Designing a minibinder for an antibiotic biosynthesis monooxygenase

How does a small protein grip a surface where greasy side chains, charged groups and exposed backbone lie side by side? Burying hydrocarbon is generally favorable, but polar groups stripped of water need new partners. Our target, an antibiotic biosynthesis monooxygenase from a Chloroflexota bacterium, poses this problem.

Target sequence: MEAARGKPGPITWCAPARALEKPVSELTVIAHITTDPSKTEQFIEIFSENLINVHEEAGCLHYTLHRNTEEPEKLVVVERWTSAEALAEHAVASHMNAMREKAAGMSLNTEVLKFAKIDAPGMPEKSNI

Starting 63-residue binder: QNFFFPYSDEDYEIAEQLIQLARLARNAPSPAEKERYIREAKELIRQYPSENARWIYRLLFLN

Computed backbone of the complex, before any changes:
């Protein structure tokens, strides 16, 4: 911010609060996983064993596994991360690679969709997933 | 595409460098320095374009 140019008024106007930081944008992630139908139960077990490790990541704000009620081989992970860097650190975490090795050949396809949450003012805590 | 494909040792090395470059670019004190880090990341992925490394690059630099 450039200093005031000699005009009377607030001499030391600090930048507005929204300009004092360069906020790191949180990410909401919806990860669609299509498993081999013959391996879905094994995949769920392996994935579920790793959930606690993911929740211990400093950048993890939410991480839950969901099963499609009509297509039992299709799963969704609903996730929230502090930043794109946090999601990258998750992808390279040793516990993630260990889980990938156990689950080799069980996932046929993944689609990782990333979103910025649109905030509405005045929402209660349950609005945060 | 398969996010569950394991990372090789090289994938880890490249991904960690990309993460560091992204942090440097975000915290760069000038646009010129930011652009240098972005160019370094582009060169890194050009030389090492594995699917896992490309996924990290797209996440950090094209998002």
């Amino acid at each position: 911010m450039e200093a005031a140019r000699g005009k009377p008024g607030p001499i030391t106007w600090c930048a507005p609060a929204r300009a004092l930081e360069k906020p790191v944008s949180e990410l909401t992630v919806i990860a669609h996983i299509t498993t081999d139908p013959s391996k879905t139960e094994q995949f769920i077990e392996i994935f579920s064993e790793n959930l606690i490790n993911v929740h211990e990541e400093a950048g993890c704000l939410h991480y839950t596994l969901h099963r499609n009620t009509e297509e039992p081989e299709k799963l969704v992970v609903v996730e929230r991360w502090t930043s794109a860097e946090a999601l990258a650190e998750h992808a390279v975490a040793s516990h993630m690679n260990a889980m990938r090795e156990k689950a080799a050949g069980m996932s046929l396809n993944t689609e990782v969709l990333k979103f910025a949450k649109i905030d509405a003012p005045g929402m209660p805590e349950k609005s945060n997933i | 595409q398969n996010f569950f494909f394991p990372y090789s040792d090289e994938d880890y090395e490249i991904a960690e460098q990309l993460i560091q470059l992204a942090r440097l670019a975000r915290n760069a004190p000038s646009p010129a320095e930011k652009e240098r880090y972005i160019r370094e990341a582009k060169e890194l992925i050009r030389q090492y374009p594995s699917e896992n490394a490309r996924w990290i690059y797209r996440l950090l630099f094209l998002n």

Every structure here, and every gain, loss or tie, is computed rather than measured. Each step makes swaps in the baseline, the best binder so far, and they carry forward only if the design improves.

We begin with I56V and N63Y. Binder Ile56 rests against target Ala88, and binder Asn63 grazes target Lys114. What is your verdict: tighter, looser or the same?

Result: Looser, by prediction. Binder Tyr63 reaches target Leu27 and Lys114, but Val56 keeps little contact and the binder's first residue loses a backbone hydrogen bond. The losses may outweigh the gains.

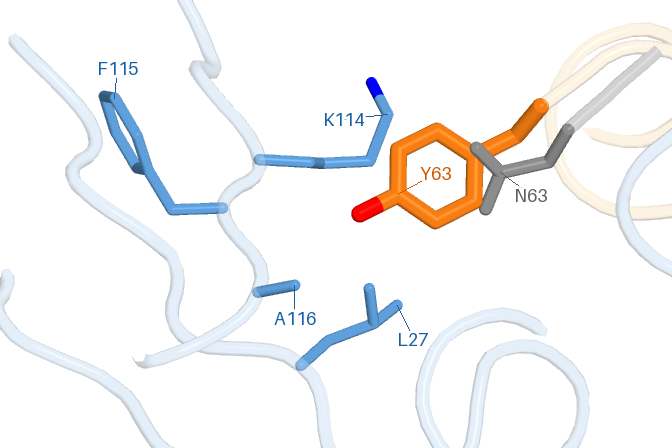
N63Y near target Leu27 and Lys114, with the old binder overlaid on the new pose; old side chains are gray, new ones orange and target residues blue. Here and below, any dashes link polar atoms that lie close in one sampled model; some don't hold up in repeat predictions, and the text doesn't count them.

Binder Tyr12 touches target Val92 and hydrogen-bonds to target Asn97, while binder Ala53 has no steady contact. Do Y12I and A53V improve binding?

Result: Yes, predicted binding improves, and both swaps join the baseline. Binder Ile12 only skims those partners and Val53 stays off the interface, so the contacts do not explain the gain.

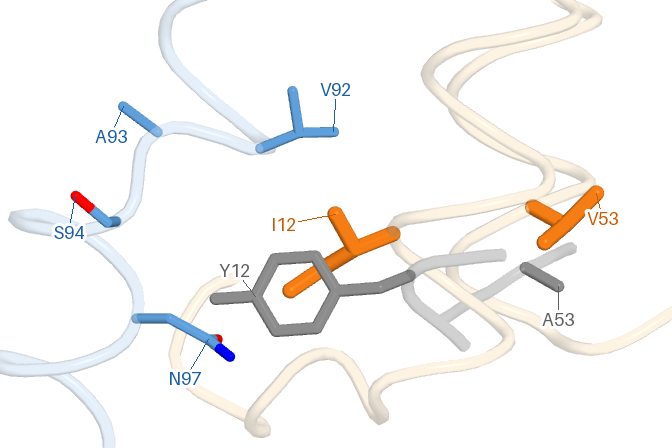
Y12I and A53V, with target Val92 and Asn97.

Binder Tyr7 lies against target Ala91, Val92 and Arg100, with a backbone hydrogen bond to Asn97. Binder Phe61 meets target Leu20. Would Y7Q and F61D raise or lower binding?

Result: Lower it sharply, the prediction says. Binder Gln7 keeps only faint contacts, and Asp61 has no steady partner. Losing aromatic surface probably hurts, though neither swap is tested alone.

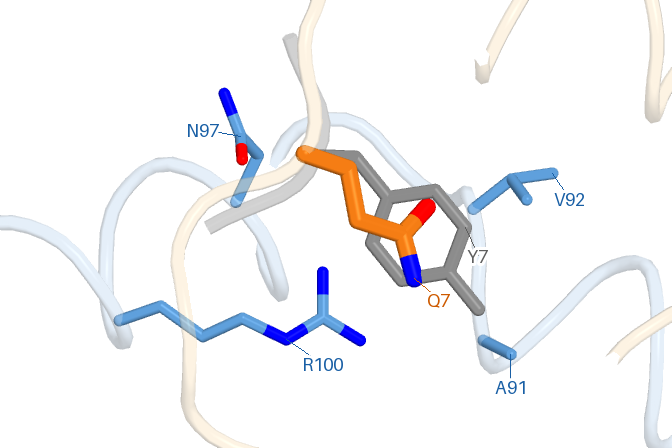
Y7Q beside target Ala91, Val92, Asn97 and Arg100.

Now take F4Y, Y7D, I12T and F61L. Binder Phe4 nestles among target Ile33, Phe43, Phe47, Met99 and Thr110; binder Tyr7, Ile12 and Phe61 sit as just described. Is this change neutral?

Result: No, it is predicted to be very detrimental. The binder shifts, its Tyr4 retains only target Thr110, and its Asp7 disengages. Added polarity probably suits these largely hydrophobic spots poorly.

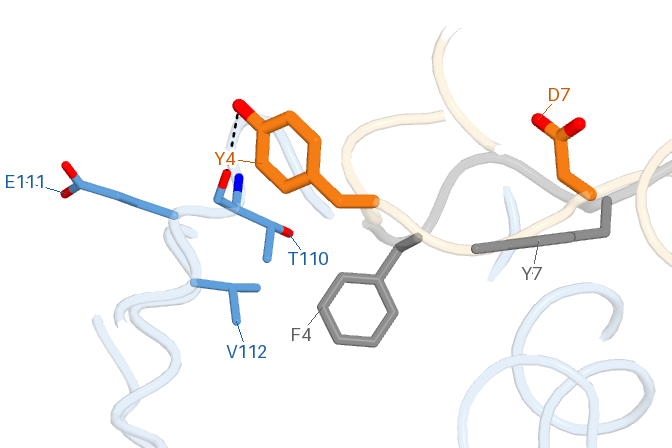
F4Y and Y7D with target Thr110, Glu111 and Val112, the old binder overlaid on the new pose.

Binder Lys42 and Asn63 have no steady target contact in this baseline. Is the K42E, N63Q variant a stronger binder?

Result: No, it is expected to bind about as well. Binder Glu42 brushes target Cys14 and binder Gln63 meets target Lys114, apparently too peripherally to matter.

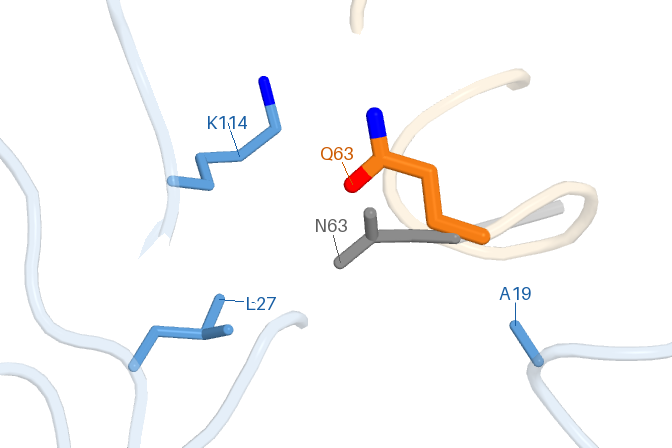
N63Q near target Ala19, Leu27 and Lys114.

Consider Q1H, F4M, R26K and I45A. Binder Gln1 grazes target Asn109 and Thr110, binder Phe4 occupies its hydrophobic pocket, and Ile45 is off the interface. Binder Arg26 touches target Val24 and forms a salt bridge with Glu85. Tighter, looser or the same?

Result: Tighter, as modelled, and all four enter the baseline. Binder Met4 contacts target Phe43, Met99, Arg100 and Thr110, while binder Phe3 gains target Ala31 and Ile33. Binder Lys26 keeps the salt bridge. Flexible methionine may let its neighbor settle in, but no single swap can take the credit.

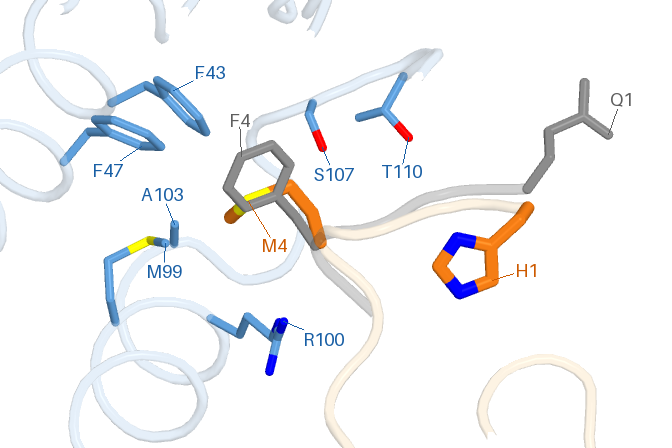
F4M and Q1H, with target Phe43, Met99, Arg100 and Thr110.

Binder Tyr7 still lies across target Ala91, Val92 and Arg100, and Ile19, in the binder's first helix, meets target Ala88 and Glu89. Do Y7E and I19G improve binding?

Result: No, predicted binding falls steeply. Both positions lose contact and the binder shifts. Lost nonpolar packing is a likely cause, and glycine may also weaken the helix.

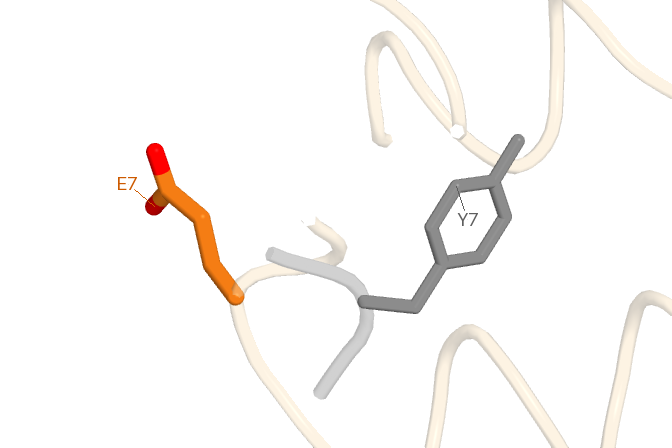
Y7E, the old binder overlaid on the new pose, with no target residue close enough to draw.

Binder Arg23 touches target Glu85 and pairs with Glu89, binder Ala15 skims target Val92, and binder Ser8 and Gln17 lack steady partners. Would S8T, A15S, Q17E and R23K raise or lower binding?

Result: Neither; predicted binding is about unchanged. Lysine preserves the charge and the salt bridge, which probably explains the tie.

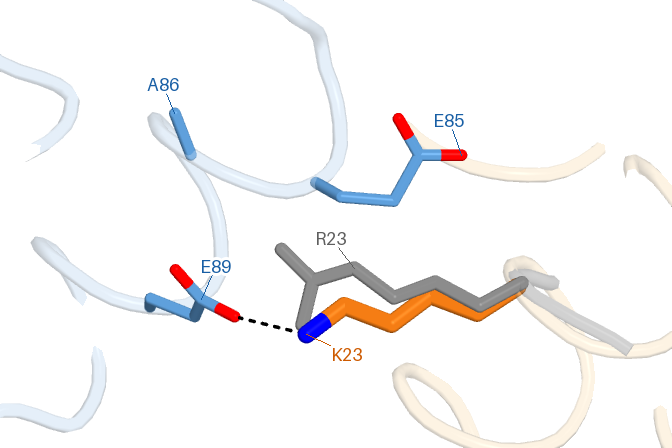
R23K beside target Glu85 and Glu89.

In the binder's third helix, Ile56 meets target Ala88 and Leu60 covers target Ala84, Glu85 and Ala88. Is I56V with L60V neutral?

Result: Yes, neutral by prediction. Binder Val56 just reaches target Ala88, and binder Val60 keeps target Glu85. This patch seems to tolerate smaller hydrophobic side chains.

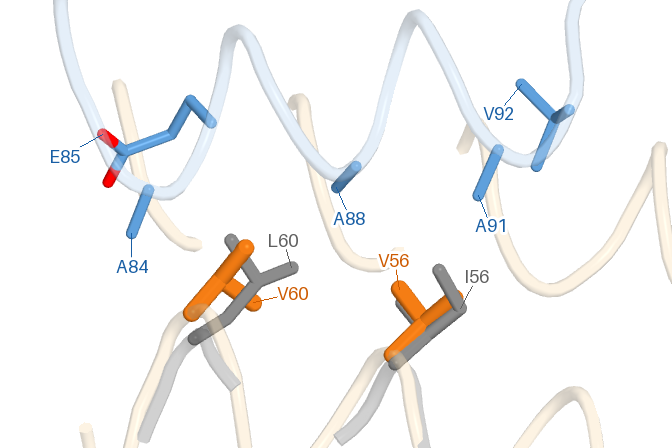
L60V and I56V, with target Ala84, Glu85 and Ala88.

Next come M4F, I12Y, K26R and A45I. In the binder, Met4 occupies the pocket, Ile12 skims target Val92 and Asn97, Lys26 pairs with target Glu85, and Ala45 is off the interface. Is this variant stronger?

Result: No, it is predicted to be weaker. The restored residues recover their original contacts, but the binder shifts and its Phe3 leaves target Ala31 and Ile33. How the whole loop sits may matter more than extra contacts.

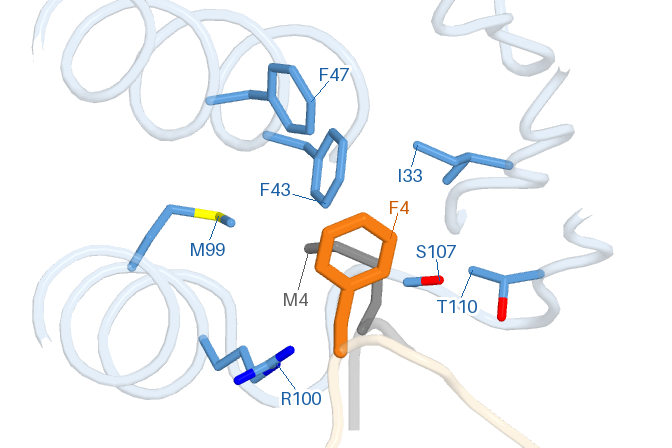
M4F among target Ile33, Phe43, Phe47 and Met99.

Binder His1 grazes target Thr110, while binder Glu10, Lys34 and Leu62 make no lasting contact. What is your verdict on H1Q, E10R, K34R and L62V?

Result: About the same, as computed. None gains a partner. Binder Phe3 trades target Ala31, Ile33 and Thr110 for His90 and Ala91, suggesting that it has more than one acceptable seat.

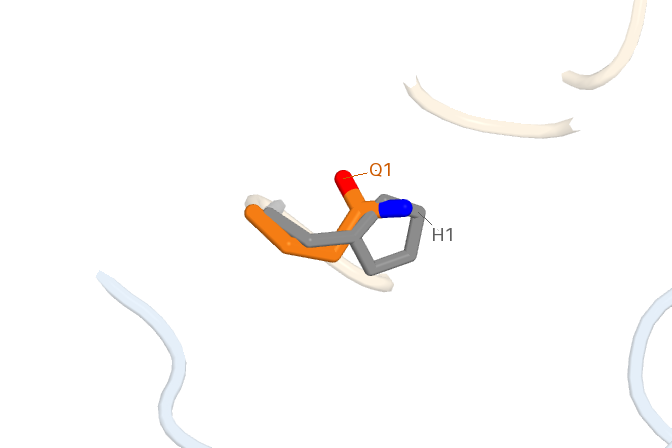
H1Q, with no target residue close enough to draw.

Binder Leu59 contacts target Ala84, Leu87, Ala88 and Lys114, and binder Leu60 shares that patch. Do L59D and L60H improve binding?

Result: No, predicted binding declines greatly, and the binder cannot be placed reliably. Burying charged or polar groups against alanine and leucine is plausibly too costly.

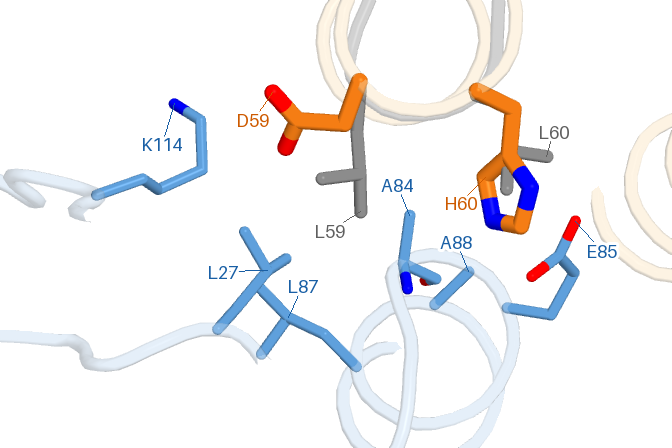
L59D and L60H overlaid on the earlier pose, near target Ala84, Leu87, Ala88 and Lys114.

Take M4R, E16M, I19L and R23I. In the binder, Met4 sits in the pocket, Glu16 brushes target Val92, Ile19 meets target Ala88 and Glu89, and Arg23 pairs with that glutamate. Would binding rise or fall?

Result: It is expected to fall. Binder Arg4 leaves the pocket to hydrogen-bond with the backbone of target Ser107 and Leu108. The binder shifts, its Phe3 loses backbone hydrogen bonds, and its Ile23 cannot form the salt bridge. The pocket probably disfavors charge, though other swaps may contribute.

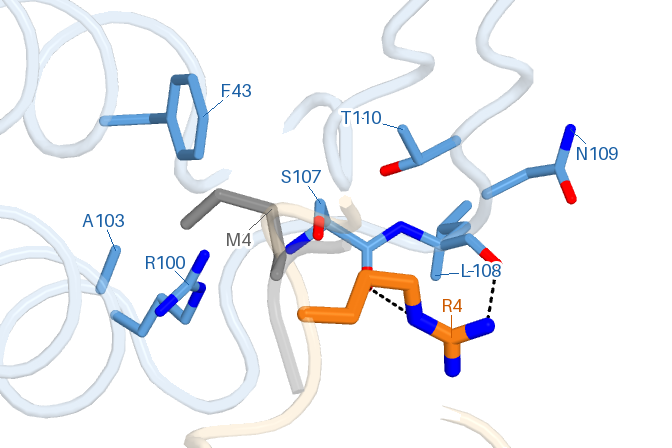
M4R with target Phe43, Ser107, Leu108 and Asn109.

Binder Phe3 contacts target Ala31, Ile33, Thr110 and Val112. Binder His1 and Phe5 skim target Thr110 and Arg100 respectively, and binder Leu59 covers the patch around target Leu87. Are H1F, F3L, F5P and L59Q neutral together?

Result: No, they are detrimental by prediction. Binder Phe1 enters the pocket, but binder Met4 loses target Phe43 and Met99. Binder Gln59 holds only target Lys114, now with hydrogen bonds. The new contacts apparently fail to repay the lost packing.

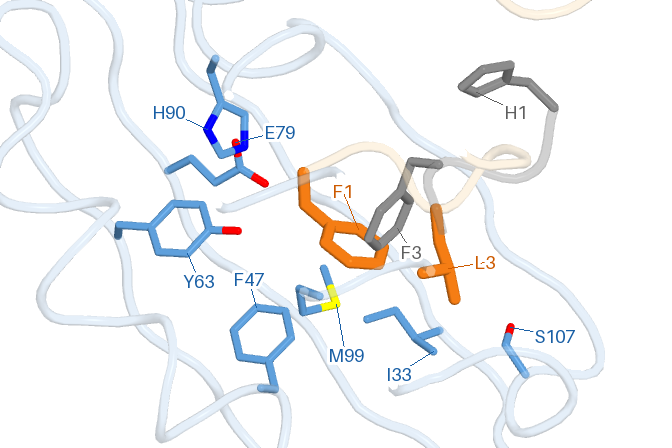
H1F and F3L with target Ile33, Phe47 and Met99, the old binder overlaid on the new pose.

Binder Phe3 lies against the target's strands, and binder Arg23 pairs with target Glu89. Is the F3W, R23E variant stronger?

Result: No, predicted binding is on a par. Binder Trp3 adds contact with target Phe47 and hydrogen bonds to the backbone of target His32 and Glu111, while binder Glu23 loses the salt bridge. Gain and loss may cancel, or both may be small.

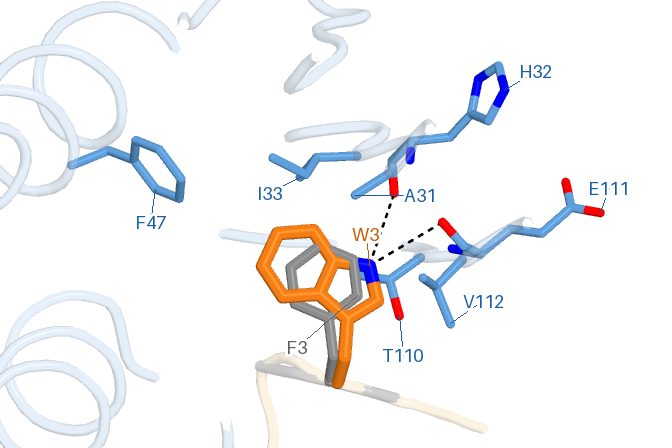
F3W among target His32, Ile33, Phe47 and Glu111.

Binder Asp11 has no steady partner, and binder Lys26 pairs with target Glu85. With D11E and K26R, is binding tighter, looser or the same?

Result: The same, as modelled. Binder Arg26 keeps the salt bridge and adds target Val24, so either positive side chain seems adequate.

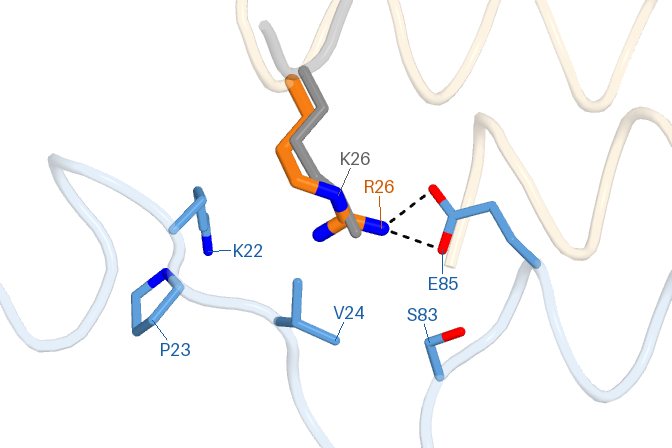
K26R near target Val24 and Glu85.

The best design overall comes from step six. It carries Q1H, F4M, Y12I, R26K, I45A and A53V, has a confidently modelled interface, and is predicted to bind far better than the start.

Final sequence: HNFMFPYSDEDIEIAEQLIQLARLAKNAPSPAEKERYIREAKELARQYPSENVRWIYRLLFLN

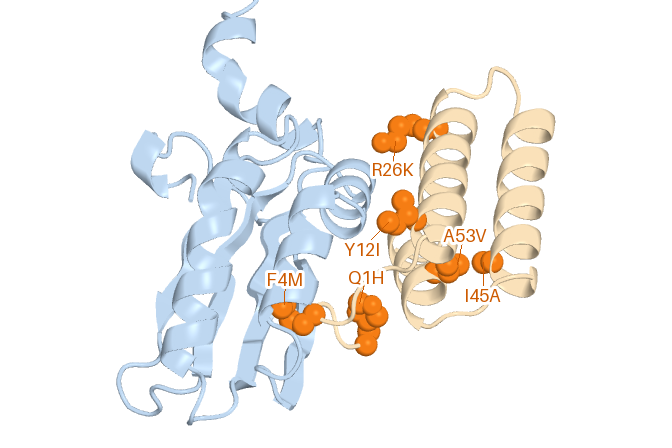
The final complex, with the target pale blue, the binder pale orange and side chains that differ from the start as orange spheres.

So what does this target want? In the binder's opening loop, the predictions favor an aromatic residue at position 3, with backbone hydrogen bonds to target Arg100 and Thr110. They favor a nonpolar residue at 4, methionine in the best design, against target Phe43 and Met99, and tyrosine at 7 across target Ala91, Val92 and Arg100.

Along the binder's helices, they favor hydrophobic side chains at 19, 55, 56, 59 and 60, around target Ala84, Leu87 and Ala88. Lysine or arginine at binder positions 23 and 26 complements target Glu89 and Glu85, although the bridge from 23 can be lost without net cost alongside F3W.

Because the swaps come in groups, these preferences remain inferences. The predictions argue against charge at binder positions 4, 7 and 59, and against chasing extra contacts that unseat the opening loop.